# Reading a nanobody interface on a bacterial deaminase-reductase domain

The surface this nanobody covers is a helical stretch and a neighbouring loop, where hydrophobic side chains lie among acidic and other polar ones. It belongs to a bifunctional deaminase-reductase C-terminal domain-containing protein from unclassified Alphaproteobacteria. All structures and binding effects here are computed, and only experiments could confirm them.

Target sequence: MSQVRLFTATSLDGFVADSDGDSAWLEPYRQSMFTESGFLEGIGAVILGRRTFQMMQAFGEWPYVDKYAFILTSQEPSWLPLNSFYVTSGIVPAVQAARERTSKDIWVVGGAVTMESALDADLVDIVEICVTPRLIGSGLSMFNSLKRRQKLEFEGIQAFSDGLVKLRYEVVR

Starting nanobody: QVQLVETGGGLVQPGGSLRLSCTASGFTVPPYFMTWYRQAPGKQRELVAVIRISDGFTNYTDSVRGRFTISRDNTKNMVYLQMNSLKPEDTAVYYCNVNMLGSWGQGTQVTVSS

In silico complex, binder last:
């Protein structure tokens, strides 16, 4: 059965972006995170919140072309990438639709609200965090509004030559 | 670190052909995708074609399907975009990119004009 996965990067002190929402300090680590890790090969579908989708439109980059995509939004988008769908009814139907389309894993890309919704609905199987060798002192946390505490079980670690460390945890149910 | 170099652009008449090349270097392992994007003046950058390195899967945006072909040379870190039946609407700077790196090269200009 396909697993639902979170996969994101933070500073060593636990932030996904600085206070202004800027995450350019993550750029040097993208090769390790997305190329050397092998993460994308196991993913058949992605789920994105509306703001994450809008950011990708603004940057003109769509890296999910060999995957099904489900965009969580209350408004019909003016256009959709190939193999993409919009979902107005929340994270649970989006995950169900993704499982109907692929036997590979499902990546809940973000943002924070979307990842929190997936965790709060007991949908997430794997949490992977890429910890960068940066201290930024303050910023935006990965999670702010989880409705309940969740227990994780350590599964593994991968270190990279640029100092990135990927931590993999299973969600205990 | 990772370097991307695009070549092969030029001026061509409608109905003509061009072949673009992308050399990507600085990898420790083979990348997942290589992708062509284009950006016309005053427009957002848009995806054109993608190739998955492991198995050769390809995909295209609808406006170029059947006219453009992405391919790779397994013995070199090179990816090609064969562009046939070119139209004025294909005029743009063409960029190659490697999955989710976030940095872009200079690109290569393609101009389709009589």
């Amino acid at each position: 059965m396909s697993q639902v996965r979170l996969f994101t990067a933070t500073s060593l002190d636990g932030f996904v972006a600085d206070s202004d929402g800027d995450s350019a300090w993550l750029e040097p680590y993208r090769q390790s995170m997305f190329t050397e890790s092998g993460f994308l090969e196991g993913i058949g579908a992605v789920i994105l919140g509306r703001r994450t989708f809008q950011m990708m439109q603004a940057f003109g980059e769509w890296p999910y072309v060999d995957k099904y995509a489900f965009i969580l939004t209350s408004q019909e988008p003016s256009w959709l990438p190939l193999n993409s769908f919009y979902v107005t009814s929340g994270i649970v139907p989006a995950v169900q639709a993704a499982r109907e389309r692929t036997s590979k894993d499902i990546w809940v890309v973000g943002g924070a609200v979307t990842m929190e919704s997936a965790l709060d609905a007991d949908l997430v199987d794997i949490v992977e965090i890429c910890v960068t060798p940066r201290l930024i002192g303050s910023g935006l946390s990965m999670f702010n509004s989880l409705k309940r505490r969740q227990k994780l079980e350590f599964e593994g670690i991968q270190a990279f030559s640029d100092g990135l460390v990927k931590l993999r945890y299973e969600v205990v149910r | 670190q990772v370097q991307l170099v695009e070549t092969g652009g030029g001026l061509v008449q409608p109905g003509g052909s061009l072949r673009l090349s992308c050399t990507a270097s600085g990898f420790t392992v083979p990348p997942y995708f290589m992708t062509w994007y284009r950006q016309a003046p005053g427009k957002q950058r848009e995806l054109v074609a993608v190739i998955r390195i492991s198995d050769g899967f390809t995909n295209y945006t609808d406006s170029v399907r059947g006219r453009f072909t992405i391919s790779r040379d397994n013995t070199k870190n090179m990816v090609y975009l064969q562009m046939n039946s070119l139209k004025p609407e294909d005029t743009a700077v063409y960029y190659c990119n490697v999955n989710m790196l976030g940095s872009w090269g200079q690109g290569t200009q393609v101009t389709v004009s009589s």

Numbering runs sequentially along each chain and follows no antibody scheme. Every substitution is in the binder, and each variant is built on and compared with the running best, initially the starting nanobody.

## 1. p.Tyr32Glu

Q: Predict the outcome of p.Tyr32Glu on complex formation.

A: Complex formation is predicted to be strongly disfavoured. In CDR1, Tyr32 lies against target Leu40, Glu41 and Asp66 and hydrogen-bonds to Asp66 and Lys67. With glutamate, no reliable binding arrangement emerges, plausibly because the ring is lost and a negative charge faces two acids.

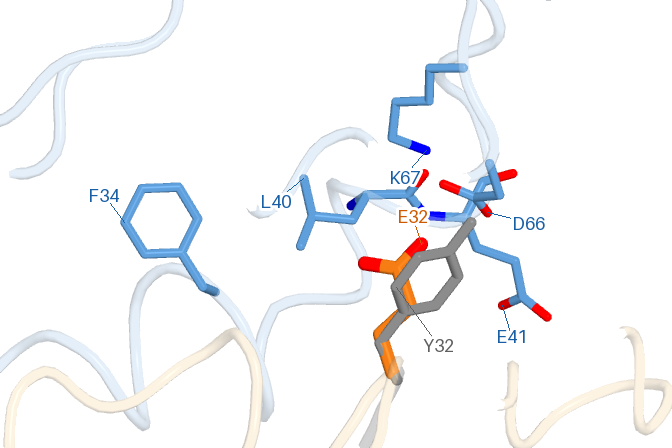
Position 32 in p.Tyr32Glu with target Leu40, Glu41, Asp66 and Lys67, showing the old side chain in gray, the new in orange and the target in blue. Dashes in these pictures mark polar contacts in a single prediction; some don't hold up in repeat predictions, and the text doesn't count them.

## 2. p.Phe27Pro

Q: Can p.Phe27Pro be regarded as beneficial for engaging the target?

A: No, it is predicted to be highly detrimental. Phe27 in CDR1 only grazes target Gln31, yet proline leaves the binder's placement uncertain. So small a contact hardly explains this; proline may distort the loop.

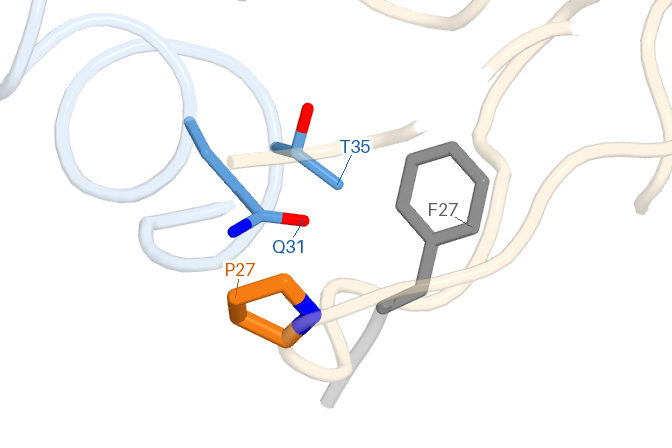
Close-up of p.Phe27Pro with target Gln31 and Thr35.

## 3. p.Gly26Leu

Q: Is p.Gly26Leu expected to increase affinity?

A: No; a decrease is expected. Gly26 in CDR1 just brushes target Gln31, and the leucine variant has no dependable docked position. Glycine permits backbone angles that other residues resist, which may matter here.

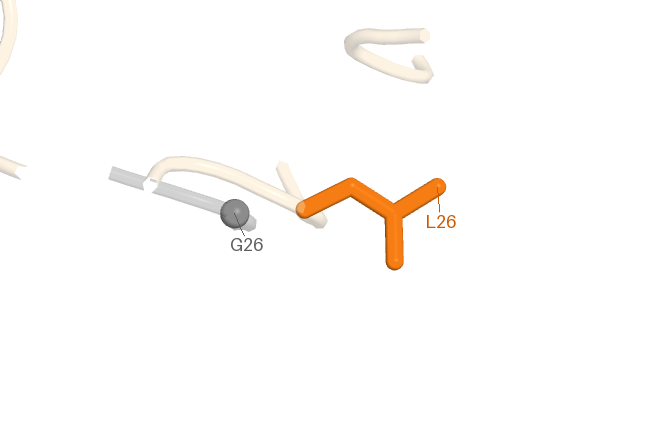
Close-up of p.Gly26Leu, with no target residue near enough to draw.

## 4. p.Val29Thr/p.Phe57Met/p.Met100Leu

Q: Is p.Val29Thr/p.Phe57Met/p.Met100Leu a predicted gain-of-affinity combination?

A: No, it sharply reduces predicted affinity. Val29 (CDR1) rests on target Thr35 and Glu36, Phe57 (CDR2) on Asp66, and Met100 (CDR3) on Phe34, Pro63, Tyr64 and Trp107. With all three changed, the complex cannot be modelled convincingly, and no single substitution can be blamed.

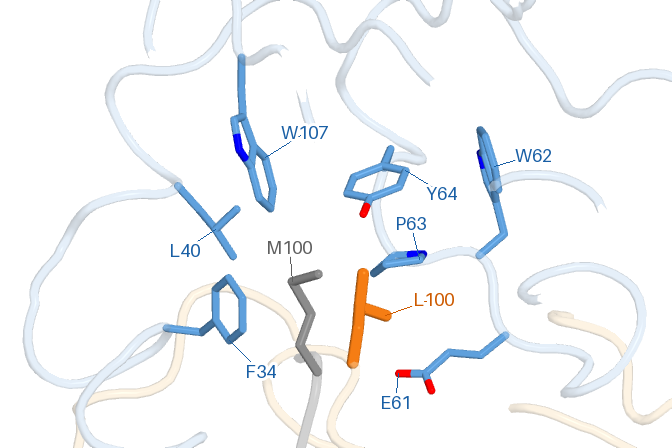
Close-up of p.Met100Leu with target Phe34, Pro63, Tyr64 and Trp107.

## 5. p.Phe27Ser

Q: Does p.Phe27Ser do anything to binding at all?

A: Yes, it greatly weakens predicted binding. The light touch of Phe27 on target Gln31 gives way to an unresolved interface. Serine may be too small and polar to support CDR1.

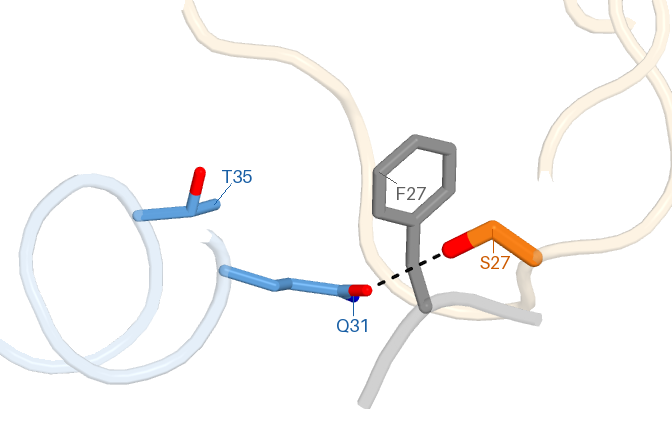
Close-up of p.Phe27Ser with target Gln31 and Thr35.

## 6. p.Phe27Leu

Q: Relative to the running best, would p.Phe27Leu be expected to raise or lower binding?

A: Raise it, the prediction says, and this variant becomes the running best. Leu27 grazes target Gln31 just as phenylalanine does, so contacts do not explain the gain. Unlike proline or serine, leucine keeps a sizeable hydrophobic side chain, which may suit the loop.

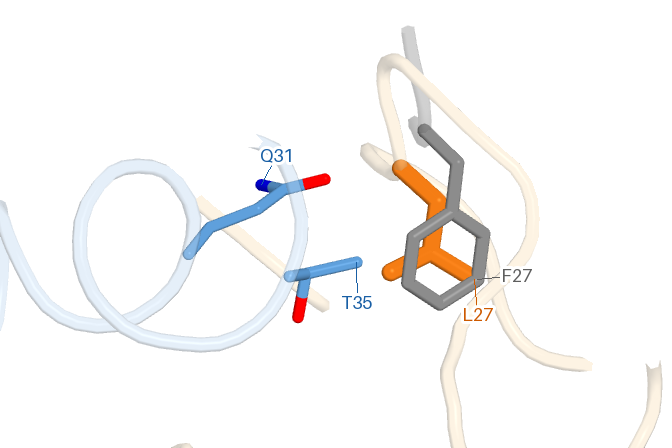
Close-up of p.Phe27Leu with target Gln31 and Thr35.

## 7. p.Phe33Ser

Q: Predict the outcome of p.Phe33Ser on complex formation.

A: Complex formation is predicted to be heavily disfavoured. Phe33 in CDR1 covers target Val65 and Asp66, whereas serine yields no trustworthy complex. It probably cannot replace the ring's nonpolar surface against the valine.

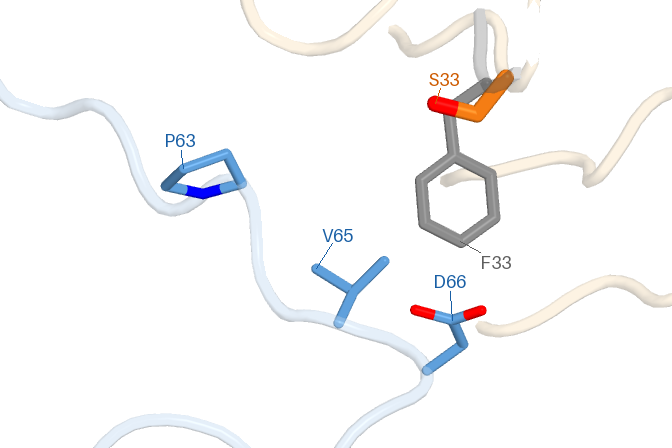
Close-up of p.Phe33Ser with target Pro63, Val65 and Asp66.

## 8. p.Asn97Gly

Q: Can p.Asn97Gly be regarded as beneficial for engaging the target?

A: No, it is predicted to be detrimental. Asn97 in CDR3 skims target Glu61; glycine makes no lasting contact. Binder Asn99 gains a hydrogen bond to target Thr35, and Met100 reaches target Leu40. However, binder Tyr32 loses its bond to target Lys67, and binder Phe33 and Tyr37 stop packing on target Asp66 and Glu61, respectively. A looser CDR3 may shift the whole fit.

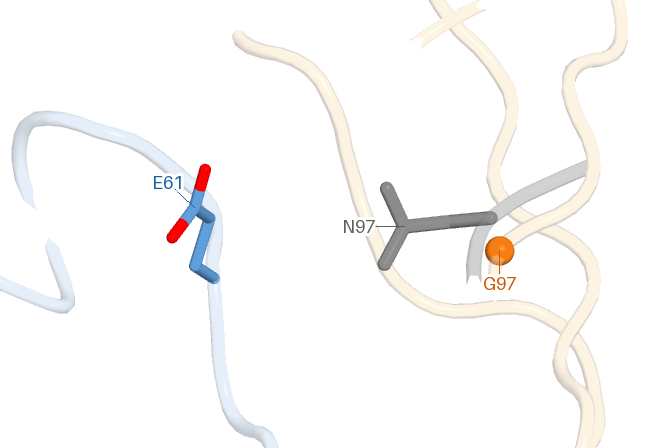
Close-up of p.Asn97Gly with target Glu61.

## 9. p.Phe57Asn

Q: Is p.Phe57Asn expected to increase affinity?

A: No; a large decrease is expected. Phe57 leans on target Asp66, and with asparagine the binder finds no clear placement. A broad ring seems to serve better here than a small amide.

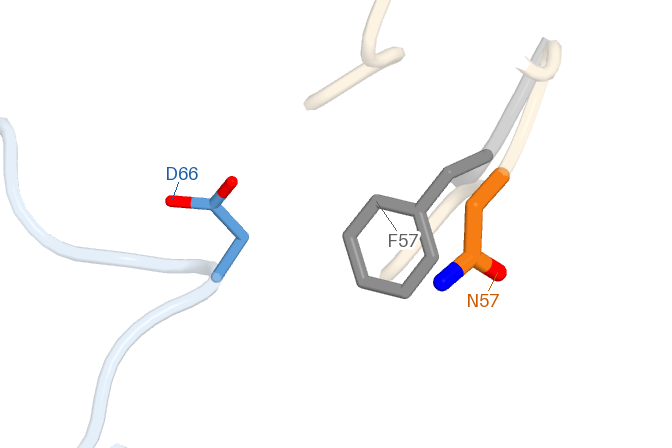
Close-up of p.Phe57Asn with target Asp66.

## 10. p.Arg52Val

Q: Is p.Arg52Val a predicted gain-of-affinity substitution?

A: No, predicted affinity falls steeply. Arg52 in CDR2 forms a salt bridge with target Asp66. Valine has neither the charge nor the reach for this, a likely reason that docking becomes uncertain.

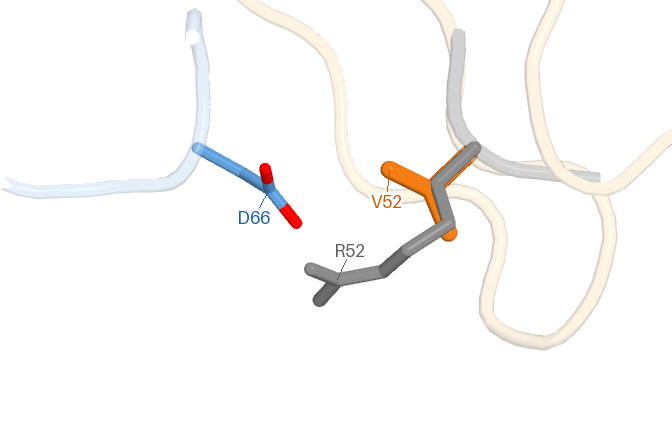
Close-up of p.Arg52Val with target Asp66.

## 11. p.Gly26Glu/p.Thr28Phe/p.Arg52Ala

Q: Does p.Gly26Glu/p.Thr28Phe/p.Arg52Ala do anything to binding at all?

A: Yes, it severely weakens predicted binding. In the running best, the backbones of Gly26 and Thr28 (CDR1) hydrogen-bond to target Gln31, the Thr28 side chain bonds to Gln31 and Glu36, and Arg52 pairs with Asp66. The variant lacks the hydroxyl and the positive charge and gives no credible complex, but the three effects cannot be separated.

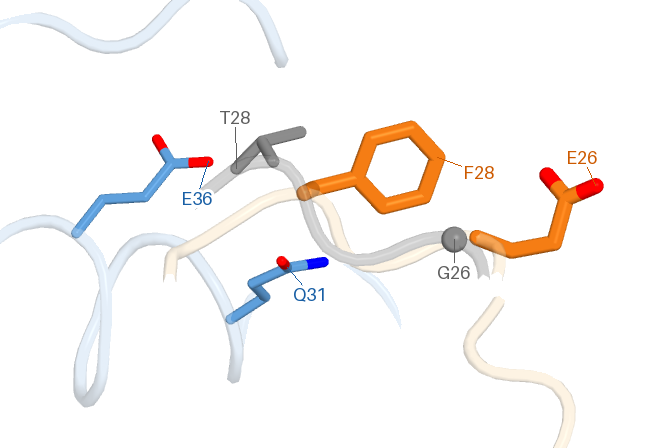
Close-up of p.Gly26Glu/p.Thr28Phe with target Gln31 and Glu36.

## 12. p.Asn59Lys

Q: Relative to the running best, would p.Asn59Lys be expected to raise or lower binding?

A: Raise it, by prediction, and Lys59 is carried forward. Asn59 in CDR2 scarcely reaches target Val65 and Leu82, while lysine packs against both, although binder framework residue Leu47 loses its contact with Val65. Lysine's long hydrocarbon stem probably suits this nonpolar patch.

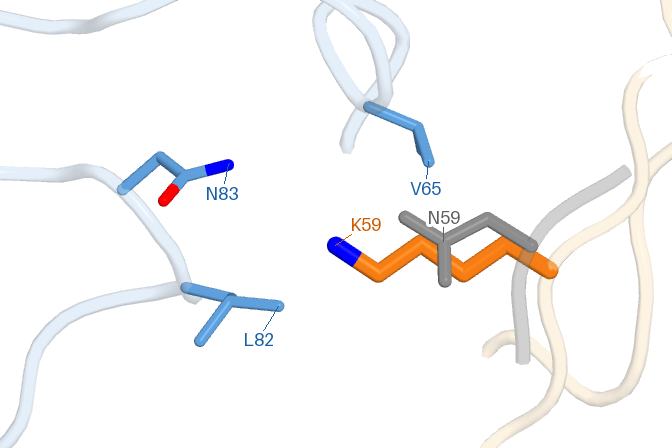
Close-up of p.Asn59Lys with target Val65, Leu82 and Asn83.

## 13. p.Phe57Trp

Q: Predict the outcome of p.Phe57Trp on complex formation.

A: Complex formation is predicted to be favoured, so Trp57 joins the running best. Phenylalanine packs only on target Asp66; tryptophan also covers Val65. Together with the asparagine result, this suggests that the position rewards aromatic surface.

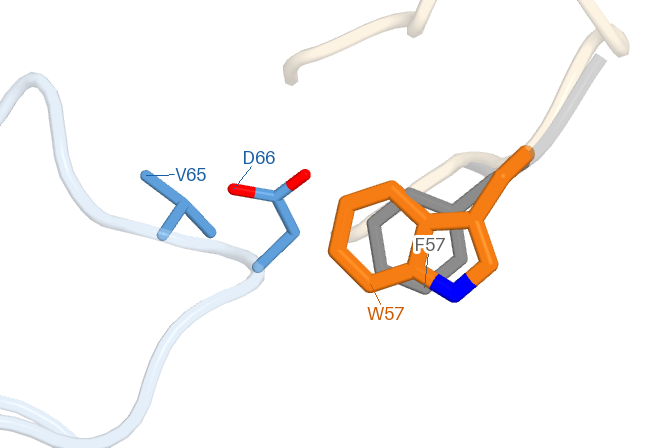
Close-up of p.Phe57Trp with target Val65 and Asp66.

## 14. p.Gly26Ile

Q: Can p.Gly26Ile be regarded as beneficial for engaging the target?

A: No, it is predicted to be very detrimental. Gly26 hydrogen-bonds to target Gln31 through its backbone, and isoleucine leaves the binding geometry undetermined. As with leucine, a side chain may disturb the loop's shape.

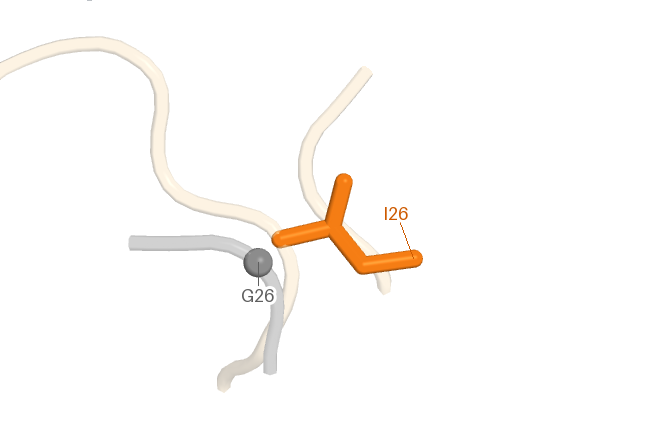
Close-up of p.Gly26Ile, with no target residue near enough to draw.

## 15. p.Thr28Pro

Q: Is p.Thr28Pro expected to increase affinity?

A: No; a substantial decrease is expected. Proline still lies against target Gln31 and Glu36 but makes none of threonine's hydrogen bonds to them. Binder Tyr37 also stops packing on target Glu61, and binder Lys59 on target Val65. Having neither a hydroxyl nor a backbone NH probably explains much of the loss.

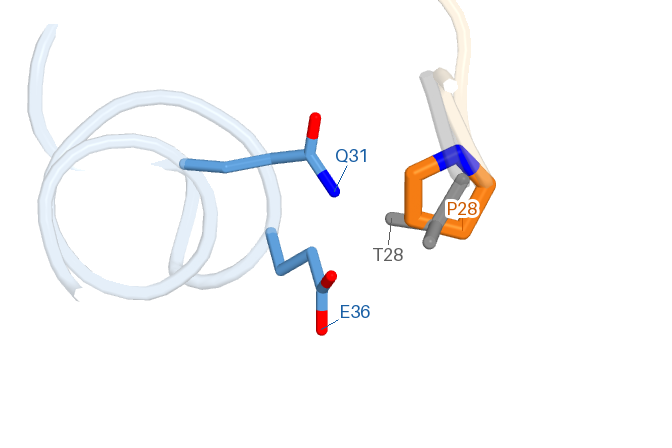
Close-up of p.Thr28Pro with target Gln31 and Glu36.

## 16. p.Tyr32Asp

Q: Is p.Tyr32Asp a predicted gain-of-affinity substitution?

A: No, it markedly reduces predicted affinity. Tyrosine's packing on target Leu40, Glu41 and Asp66, and its bonds to Asp66 and Lys67, give way to an ill-defined complex. Like glutamate, aspartate removes the ring and is probably repelled by the nearby acids.

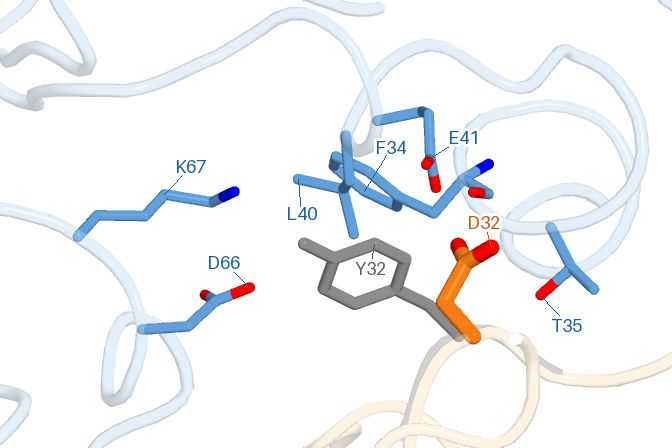
Close-up of p.Tyr32Asp with target Leu40, Glu41, Asp66 and Lys67.

## 17. p.Asn97Arg/p.Asn99Pro/p.Met100Phe

Q: Does p.Asn97Arg/p.Asn99Pro/p.Met100Phe do anything to binding at all?

A: Yes, it strengthens predicted binding, and all three CDR3 substitutions are kept. Where Asn97 only skims target Glu61, arginine forms a salt bridge with it and packs on target Phe59. Pro99 retains asparagine's contact with target Pro63. Phe100 keeps methionine's packing on target Phe34, Pro63, Tyr64 and Trp107 and its backbone bond to Arg30, adding packing on Leu40 and a backbone bond to Glu61.

Elsewhere, binder Leu47 regains target Val65, the binder's Gly102 backbone bonds to target Glu27, and binder Trp104 bonds to the backbone of target Phe59. Charge pairing and a better-filled hydrophobic pocket may both help, but no substitution can be credited alone.

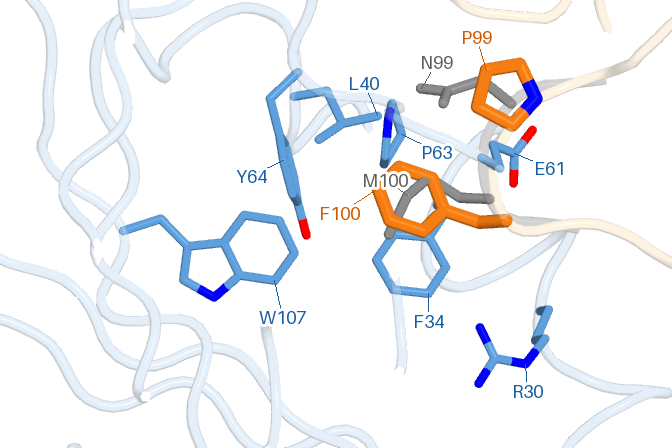
Close-up of p.Asn99Pro/p.Met100Phe with target Phe34, Leu40, Pro63, Tyr64 and Trp107.

## 18. p.Phe33Lys

Q: Relative to the running best, would p.Phe33Lys be expected to raise or lower binding?

A: Lower it considerably, according to the prediction. Phe33 covers target Val65 and Asp66, and lysine gives no well-defined complex despite the neighbouring acid. As with serine, losing the ring seems to be what matters.

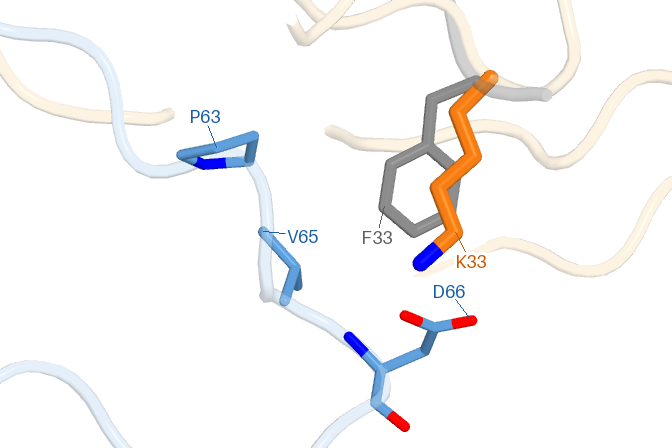
Close-up of p.Phe33Lys with target Pro63, Val65 and Asp66.

## What this target wants from a binder

The best design overall is variant 17, carrying p.Phe27Leu/p.Phe57Trp/p.Asn59Lys/p.Asn97Arg/p.Asn99Pro/p.Met100Phe. It is predicted to bind far better than the starting nanobody, with a confidently modelled interface.

Final nanobody: QVQLVETGGGLVQPGGSLRLSCTASGLTVPPYFMTWYRQAPGKQRELVAVIRISDGWTKYTDSVRGRFTISRDNTKNMVYLQMNSLKPEDTAVYYCRVPFLGSWGQGTQVTVSS

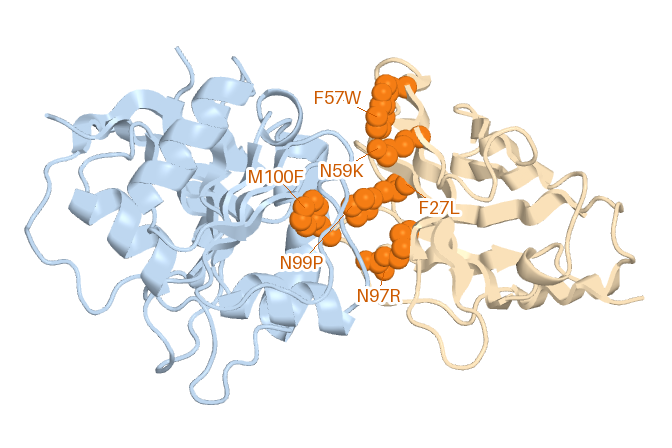
The whole final complex, with the target pale blue, the binder pale orange and side chains that differ from the start as orange spheres.

Around target Val65 and Asp66, the predictions favour aromatic binder residues (Tyr32, Phe33 and Trp57), with Arg52 pairing with the acid and Lys59 stretching across to target Leu82. Along the helical stretch, they favour Gly26, a hydrophobic Leu27 and a hydrogen-bonding Thr28 near target Gln31 and Glu36. In CDR3 they favour, as a set, Arg97 against target Glu61, Pro99 on target Pro63 and Phe100 in the aromatic pocket.

They argue against acids at binder position 32, polar replacements for the rings at 33 and 57, bulky side chains at 26, proline at 27 or 28, serine at 27, glycine at 97 and loss of the positive charge at 52.